Biochemist: The site on this lipid/polyisoprenoid-binding YceI-like domain-containing protein from Mycobacteriaceae mixes exposed strand backbone with small hydrophobic patches and charged side chains. How does a nanobody satisfy the polar groups while fitting closely against the rest?

Structural biologist: We can compare variants to find out. All the structures and outcomes here are computed predictions, not assay measurements.

Biochemist: The target sequence is: MSAVTTFLSSPEAVGVWSLDTEQSSIRFENGTMWGALKVRGAFTDFSGSGEIKDAKTVSGRIDIKAASIDTGLGTRDHDLRRSNFFDTDHYPDITIVVKSGEPAGGDAARLNADLTVKGITGPLPLKVDITPLGDGGVRLTTETTVTRKQFAVEGNFLGMVGNKTKLKASVVFRKV

The starting nanobody is: EVQLVESGGGLVQAGGSLRLSCVASGIPLSDHPQAWYRQPPGNERDWVATIRGEITNYADSVKGRFTVSRDNAKNTLYLQMNSLEPEDTATYYCWDNAHLIWGQGTLVTVSS

Folding the sequences together gives this model.
């Protein structure tokens, strides 16, 4: 029996969980025209919740403020908020909704989630690693690739090429 | 009841063409995004194309060969597939963004 299966079956898991934004990060990276260099950034304003009813009934939601994008260059961040990129005035939220999850062996789980960007929703299967923290919280870490053209994020960031973006998330949840 | 039903799949020689249809019932397809996905044998579903209003987007692997369109009077989403390659072999699914539902899928097999 995996550690994740044991945790999900325990009474300590059942309940509502809240995302601890201050101990969490949602980052991304994208390749450039010039080879090995990457454009890296983060979203700095997000919130979330989850619920575990039993080992087979899990759900969750993360809401990300698209305008909180931060790549370390103010002019680039301004461009990313414009209509041909994230169009943050019209679509202020990026949303991840977890519909179900199951253990995936060891400390891992598979989440059946949907991602919404610019009002376009697509499936986002996630494999997450779950790390208990000594204070009762849990950290979920995952890395996945998202195709930005699928969500009509079509602009060219200076030097950015291709339509695949690596999403790296490390999020802490705490029982409410 | 809301349903999406794909049709038009089959066996085709490399270089050939097929037109897939996705007929919706219980929902109008207008003004909401729809998409085509495909699942190659033994692989995950991959995004193929999205249509929102008059705006279309395509995966790099199909751009220039595939065309997504919609006929609102017939409540039908189409995928015109030209210059088919064996790598296009997959079960093709339509997806409706408004109700977050899939069709049953239609199998396309491209022989070399």
């Amino acid at each position: 029996m995996s550690a994740v299966t044991t945790f999900l079956s325990s009474p300590e898991a059942v309940g509502v969980w809240s995302l601890d934004t201050e101990q969490s990060s949602i980052r991304f990276e994208n390749g450039t025209m010039w080879g090995a260099l990457k454009v890296r950034g983060a979203f700095t304003d997000f919130s979330g919740s989850g619920e575990i009813k039993d080992a087979k009934t899990v759900s969750g939601r993360i809401d990300i403020k698209a305008a909180s994008i931060d790549t370390g260059l103010g002019t680039r961040d301004h461009d990313l908020r414009r209509s041909n990129f994230f169009d943050t005035d019209h679509y202020p939220d990026i949303t991840i909704v977890v519909k179900s999850g199951e253990p995936a062996g060891g400390d891992a789980a598979r989440l059946n989630a949907d991602l919404t960007v610019k009002g376009i929703t697509g499936p986002l299967p996630l494999k997450v690693d779950i790390t208990p923290l000594g204070d009762g919280g849990v950290r979920l870490t995952t890395e996945t690739t998202v195709t930005r053209k699928q969500f009509a994020v079509e602009g060219n960031f200076l030097g950015m090429v291709g339509n695949k973006t690596k999403l790296k998330a490390s999020v802490v949840f705490r029982k409410v | 009841e809301v349903q999406l039903v794909e049709s038009g799949g089959g066996l085709v020689q490399a270089g050939g063409s097929l037109r897939l249809s996705c007929v919706a019932s219980g929902i109008p397809l207008s003004d909401h995004p729809q998409a085509w996905y495909r699942q190659p044998p033994g692989n995950e579903r991959d995004w193929v194309a999205t249509i929102r209003g008059e705006i279309t987007n395509y995966a790099d692997s199909v751009k220039g060969r595939f065309t997504v369109s919609r006929d609102n009077a017939k409540n039908t989403l189409y995928l015109q597939m030209n210059s088919l390659e064996p790598e296009d072999t997959a079960t093709y699914y339509c997806w409706d963004n408004a109700h977050l539902i899939w069709g049953q899928g239609t199998l396309v097999t491209v022989s070399s």

Where do they meet?

Structural biologist: Numbering runs sequentially along each chain, without an antibody scheme. The binder's CDR3 hydrogen-bonds to the backbone of target Gly119 and Thr121, while CDR2 reaches Tyr91, Lys118, Ile120 and Glu154. Framework residues cover target Pro123, Lys149 and Gln150.

Biochemist: Take the binder's Pro33 to Arg in CDR1, with Tyr58 to Met in CDR2.

Structural biologist: This ranks far below the starting design, which remains the current lead. Pro33 grazes target Gly119 and Ile120, and Tyr58 grazes Lys149, but the variant has no reliable binding pose. A long, charged arginine may fit poorly in proline's place, though the changes cannot be separated.

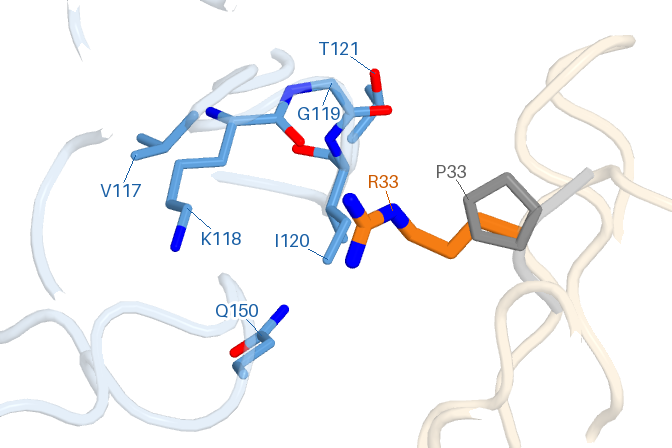
Pro33 to Arg, overlaid on the earlier pose near target Gly119 and Ile120, with the old side chain gray, the new one orange and target residues blue. Each close-up shows one of several predicted models, with close polar atoms joined by dashes; the discussion ignores those that don't recur across predictions.

Biochemist: What about Arg52 to Ile in CDR2, with Asn97 to Leu in CDR3?

Structural biologist: The pair scores far below the lead. Arg52 hydrogen-bonds to target Tyr91 and the Lys118 backbone, and Asn97 to the backbone of Gly119 and Thr121. Neither hydrocarbon replacement can make those bonds, which may explain why no dependable complex emerges.

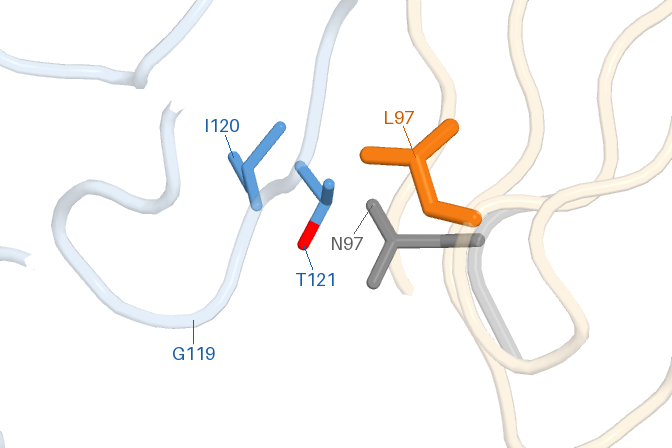
Asn97 to Leu, overlaid on the earlier pose beside target Gly119, Ile120 and Thr121.

Biochemist: And Asn97 to Leu with Leu100 to Phe, both in CDR3?

Structural biologist: Again the variant ranks far lower, with its placement uncertain. It gives up the asparagine's amide and puts a bulkier ring where Leu100 rests against target Thr121. The recurring Leu97 is a suspect, but is not isolated here.

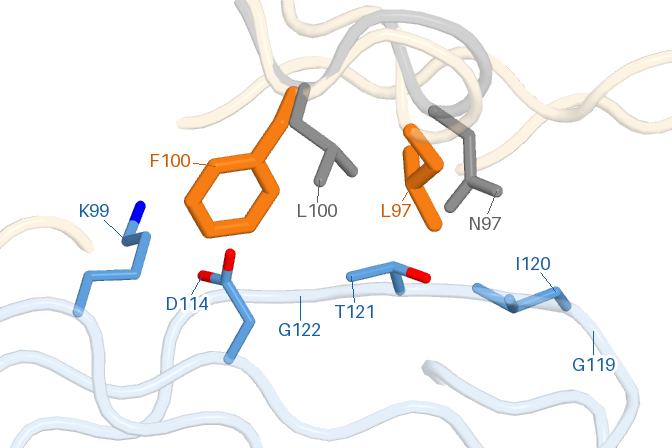
Asn97 to Leu and Leu100 to Phe, overlaid on the earlier pose near target Asp114, Gly119 and Thr121.

Biochemist: What does Tyr58 to Ala do alone?

Structural biologist: It scores about level, so the lead is unchanged. Tyrosine only brushes target Lys149, while alanine hydrogen-bonds to it through its own backbone. The ring appears dispensable.

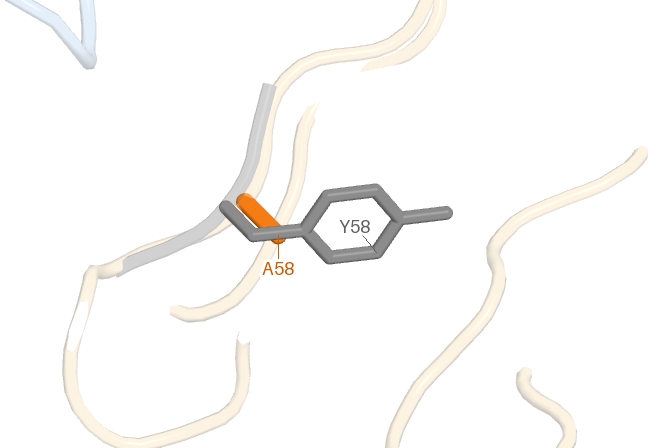
Tyr58 to Ala, with no target residue near enough to be drawn.

Biochemist: How about Ile55 to Lys in CDR2?

Structural biologist: That is predicted to strengthen binding, and becomes the current lead. Neither residue touches the target consistently at this stage, so the contacts do not explain the gain.

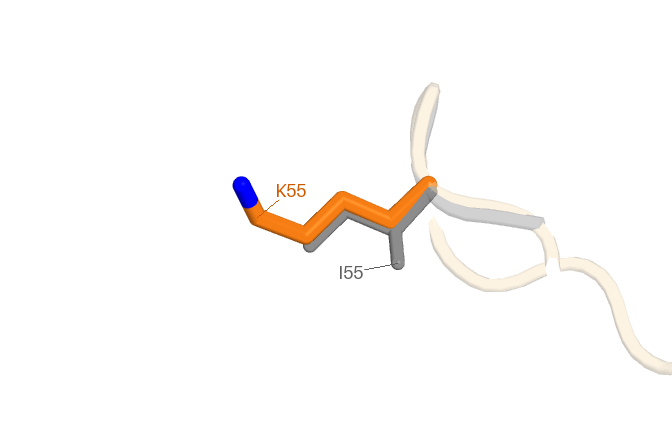
Ile55 to Lys, with no target residue within drawing range.

Biochemist: With Lys55 in place, what about Arg52 to Tyr?

Structural biologist: Predicted binding weakens sharply. In the lead, Arg52 lies against target Ile120 and bonds to the Lys118 backbone; with tyrosine, no trustworthy pose is found. A rigid ring probably cannot reproduce arginine's flexible stem and hydrogen-donating tip.

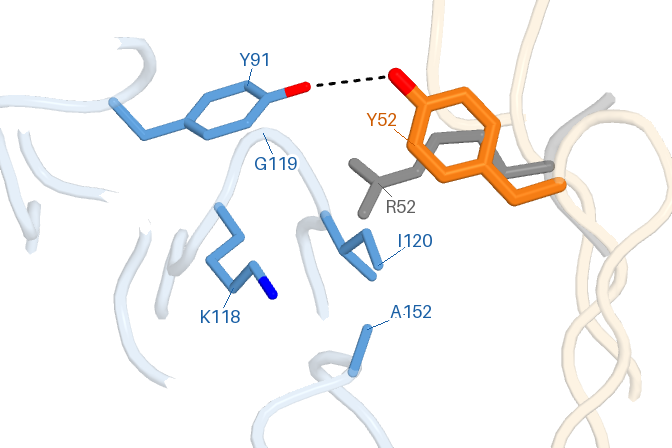
Arg52 to Tyr, near target Tyr91, Lys118 and Ile120.

Biochemist: Take Pro28 to Thr in CDR1, with Asn97 to Ser.

Structural biologist: This ranks higher and takes over as lead. Position 28 makes no lasting target contact with either residue. Ser97 keeps the bond to the target's Thr121 backbone, but loses asparagine's Gly119 bond and its packing. Elsewhere, binder Thr50 gains a bond to the Gln150 backbone, Trp95 stops packing against Thr121, and Arg52 approaches the similarly charged Lys118. A smaller polar residue may let the interface settle differently, but either change could be responsible.

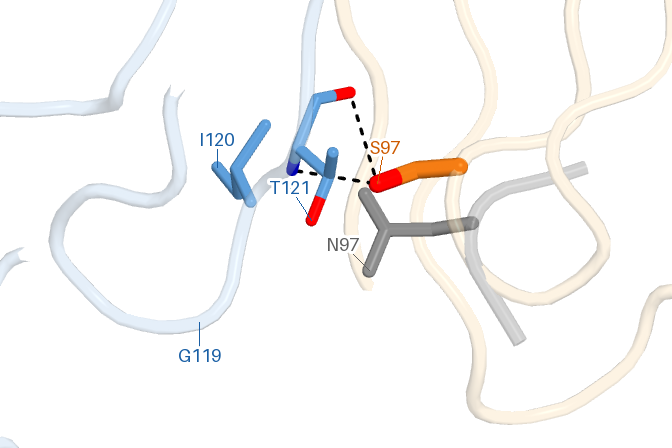
Asn97 to Ser, beside target Gly119, Ile120 and Thr121.

Biochemist: What about Asn57 to Ser in CDR2, with Leu100 to Met?

Structural biologist: That variant falls far below the current lead. Asn57 contacts target Lys149 and hydrogen-bonds to Glu154, whereas serine bonds to the Lys149 backbone instead. Met100 touches Asp114 as well as Thr121, and binder Trp95 regains its Thr121 packing. Losing the Glu154 contact may outweigh those additions, though methionine could also be costly.

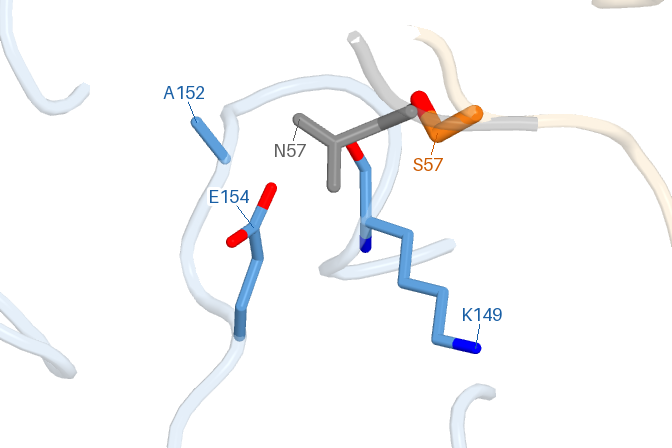
Asn57 to Ser, near target Lys149, Ala152 and Glu154.

Biochemist: And Pro33 to Val with Leu100 to Ser?

Structural biologist: Together they rank far lower. Pro33 now sits against target Ile120, while valine merely skims Thr121. Ser100 exchanges leucine's Thr121 packing for a hydrogen bond to Asp114. The interface also rearranges: binder Thr50 loses its Gln150 bond, and Arg52 switches from the Lys118 backbone to that of Gly119. A new salt bridge from binder Asp46 to target Lys164 apparently does not compensate.

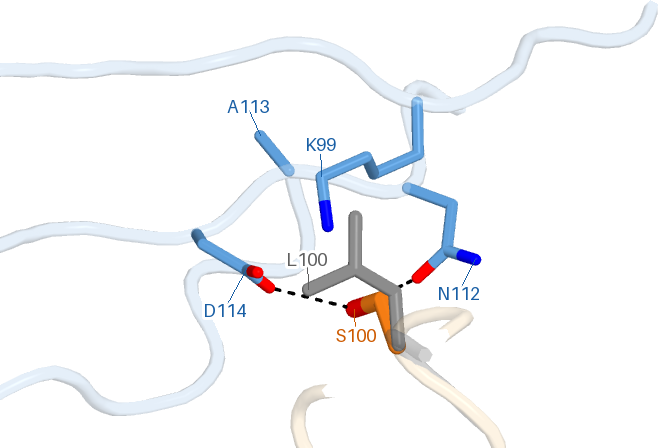
Leu100 to Ser, with the old binder overlaid on the new pose near target Lys99, Asn112 and Asp114.

Biochemist: How do Tyr58 to Phe and Leu100 to Phe fare?

Structural biologist: They score far below the lead. The slight Lys149 contact at 58 and the Thr121 packing at 100 give way to an unresolved pose. Since alanine is tolerated at 58, the lost hydroxyl seems a less likely cause than the added bulk at 100.

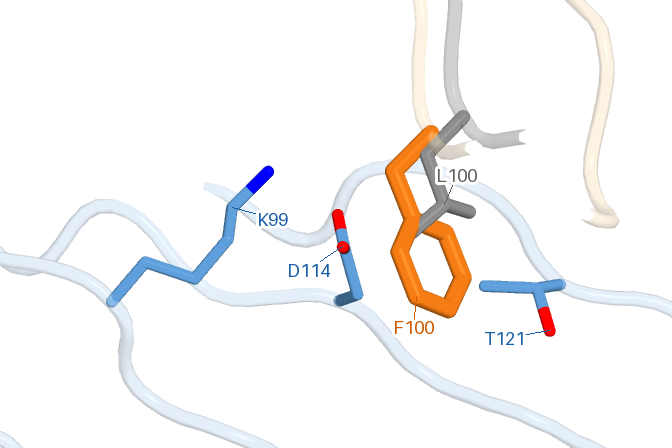
Leu100 to Phe, near target Lys99, Asp114 and Thr121.

Biochemist: What about Leu100 to Ser alone?

Structural biologist: It ranks higher, giving a new lead. Serine again trades Thr121 packing for a bond to target Asp114, whose carboxylate is a natural partner for a hydroxyl. Binder Trp95 gains contact with Gly122, and Arg52 no longer crowds the positive Lys118. This suggests that Val33 is the liability in the earlier pairing.

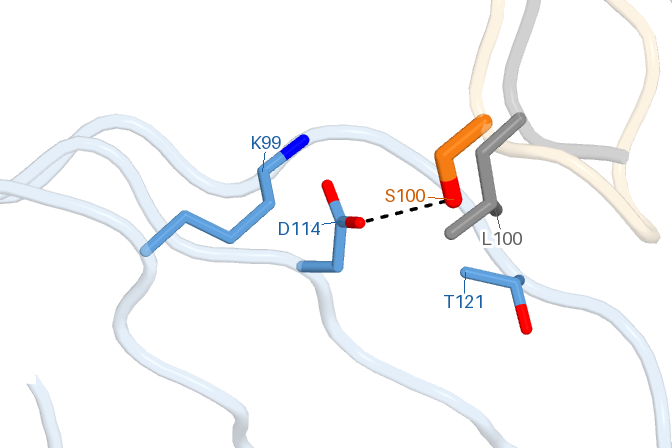
Leu100 to Ser, near target Lys99, Asp114 and Thr121.

Biochemist: From there, what does Asn57 to Gln do?

Structural biologist: It is predicted to weaken binding greatly. Glutamine keeps the bond to target Glu154 and adds one to the Lys149 backbone, and the Asp46 salt bridge reappears. However, binder Pro33 and Thr50 both leave Ile120, and Thr50 loses its Gln150 bond. Accommodating the longer amide seems to disturb more valuable contacts, so keeping Glu154 engaged is not enough.

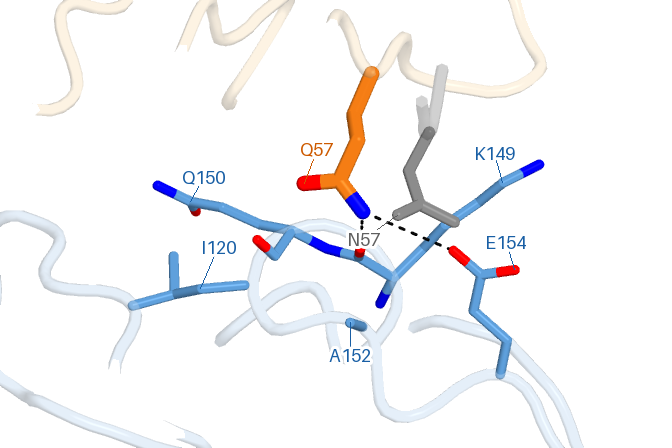
Asn57 to Gln, near target Lys149, Gln150 and Glu154.

Biochemist: And Ser97 to Leu by itself?

Structural biologist: The variant ranks far lower and cannot be placed reliably. Serine bonds to the target's Thr121 backbone, which leucine's side chain cannot do. Leucine alone is therefore enough to spoil the prediction, consistent with both earlier pairs containing it.

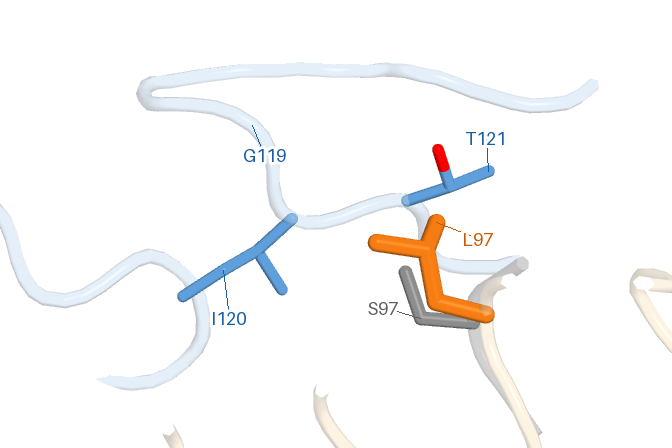
Ser97 to Leu, overlaid on the earlier pose beside target Gly119, Ile120 and Thr121.

Biochemist: What about His32 to Asn in CDR1, with Asn57 to Ile?

Structural biologist: This scores above the current lead and replaces it. Neither residue at 32 engages the target steadily. Ile57 gives up the Glu154 hydrogen bond and nestles against target Lys149, Ala152 and Glu154. Charged residues have hydrocarbon stems, which with alanine's methyl plausibly suit isoleucine, although Asn32 may contribute indirectly.

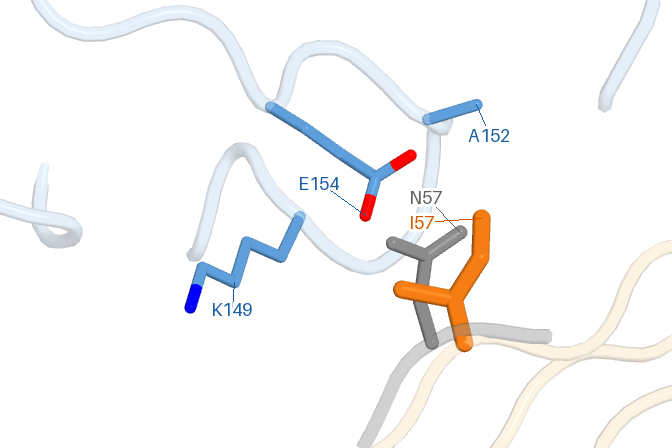
Asn57 to Ile, beside target Lys149, Ala152 and Glu154.

Biochemist: How does Ser97 to Tyr compare?

Structural biologist: It ranks far below the lead. Serine's bond to the Thr121 backbone gives way to no credible pose. Tyrosine also carries a hydroxyl, but at the end of a large ring, so size probably matters here alongside polarity.

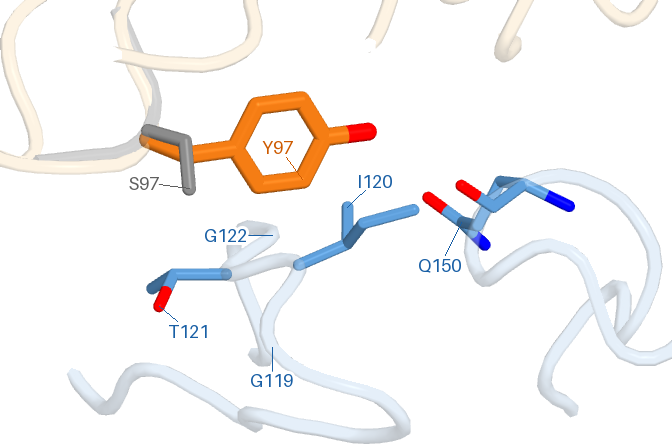
Ser97 to Tyr, overlaid on the earlier pose near target Gly119, Ile120 and Thr121.

Biochemist: Which design is best overall?

Structural biologist: The one carrying Pro28 to Thr, His32 to Asn, Ile55 to Lys, Asn57 to Ile, Asn97 to Ser and Leu100 to Ser. It ranks far above the start, with a confidently predicted interface in which Lys55 now forms a salt bridge with target Glu154.

Its sequence is: EVQLVESGGGLVQAGGSLRLSCVASGITLSDNPQAWYRQPPGNERDWVATIRGEKTIYADSVKGRFTVSRDNAKNTLYLQMNSLEPEDTATYYCWDSAHSIWGQGTLVTVSS

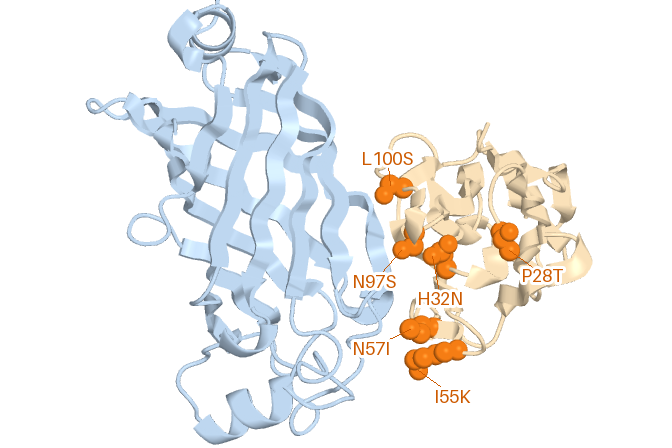
The whole final complex, with the target pale blue, the binder pale orange and side chains that differ from the start as orange spheres.

Biochemist: So what does this target want from a binder?

Structural biologist: The predictions favor small polar residues in CDR3: Ser97 for the target's Thr121 backbone and Ser100 for Asp114. They favor keeping Pro33 and Arg52 against Ile120, with Arg52 and Thr50 bonding to the backbone of Lys118 and Gln150, respectively. Near target Glu154, the preferred design pairs a hydrophobic residue at 57 with a positive one at 55.

The rest of the interface is never varied. Binder Tyr37, Trp95 and Trp102 surround target Pro123, Trp47 covers Thr147, Lys149 and Gln150, and Asp60 pairs with Lys149.

The predictions argue against leucine or tyrosine at 97, tyrosine at 52 and glutamine at 57, and, on evidence from paired changes, against replacing Pro33 or putting phenylalanine at 100. They also disfavor gaining a hydrogen bond at the cost of the surrounding fit.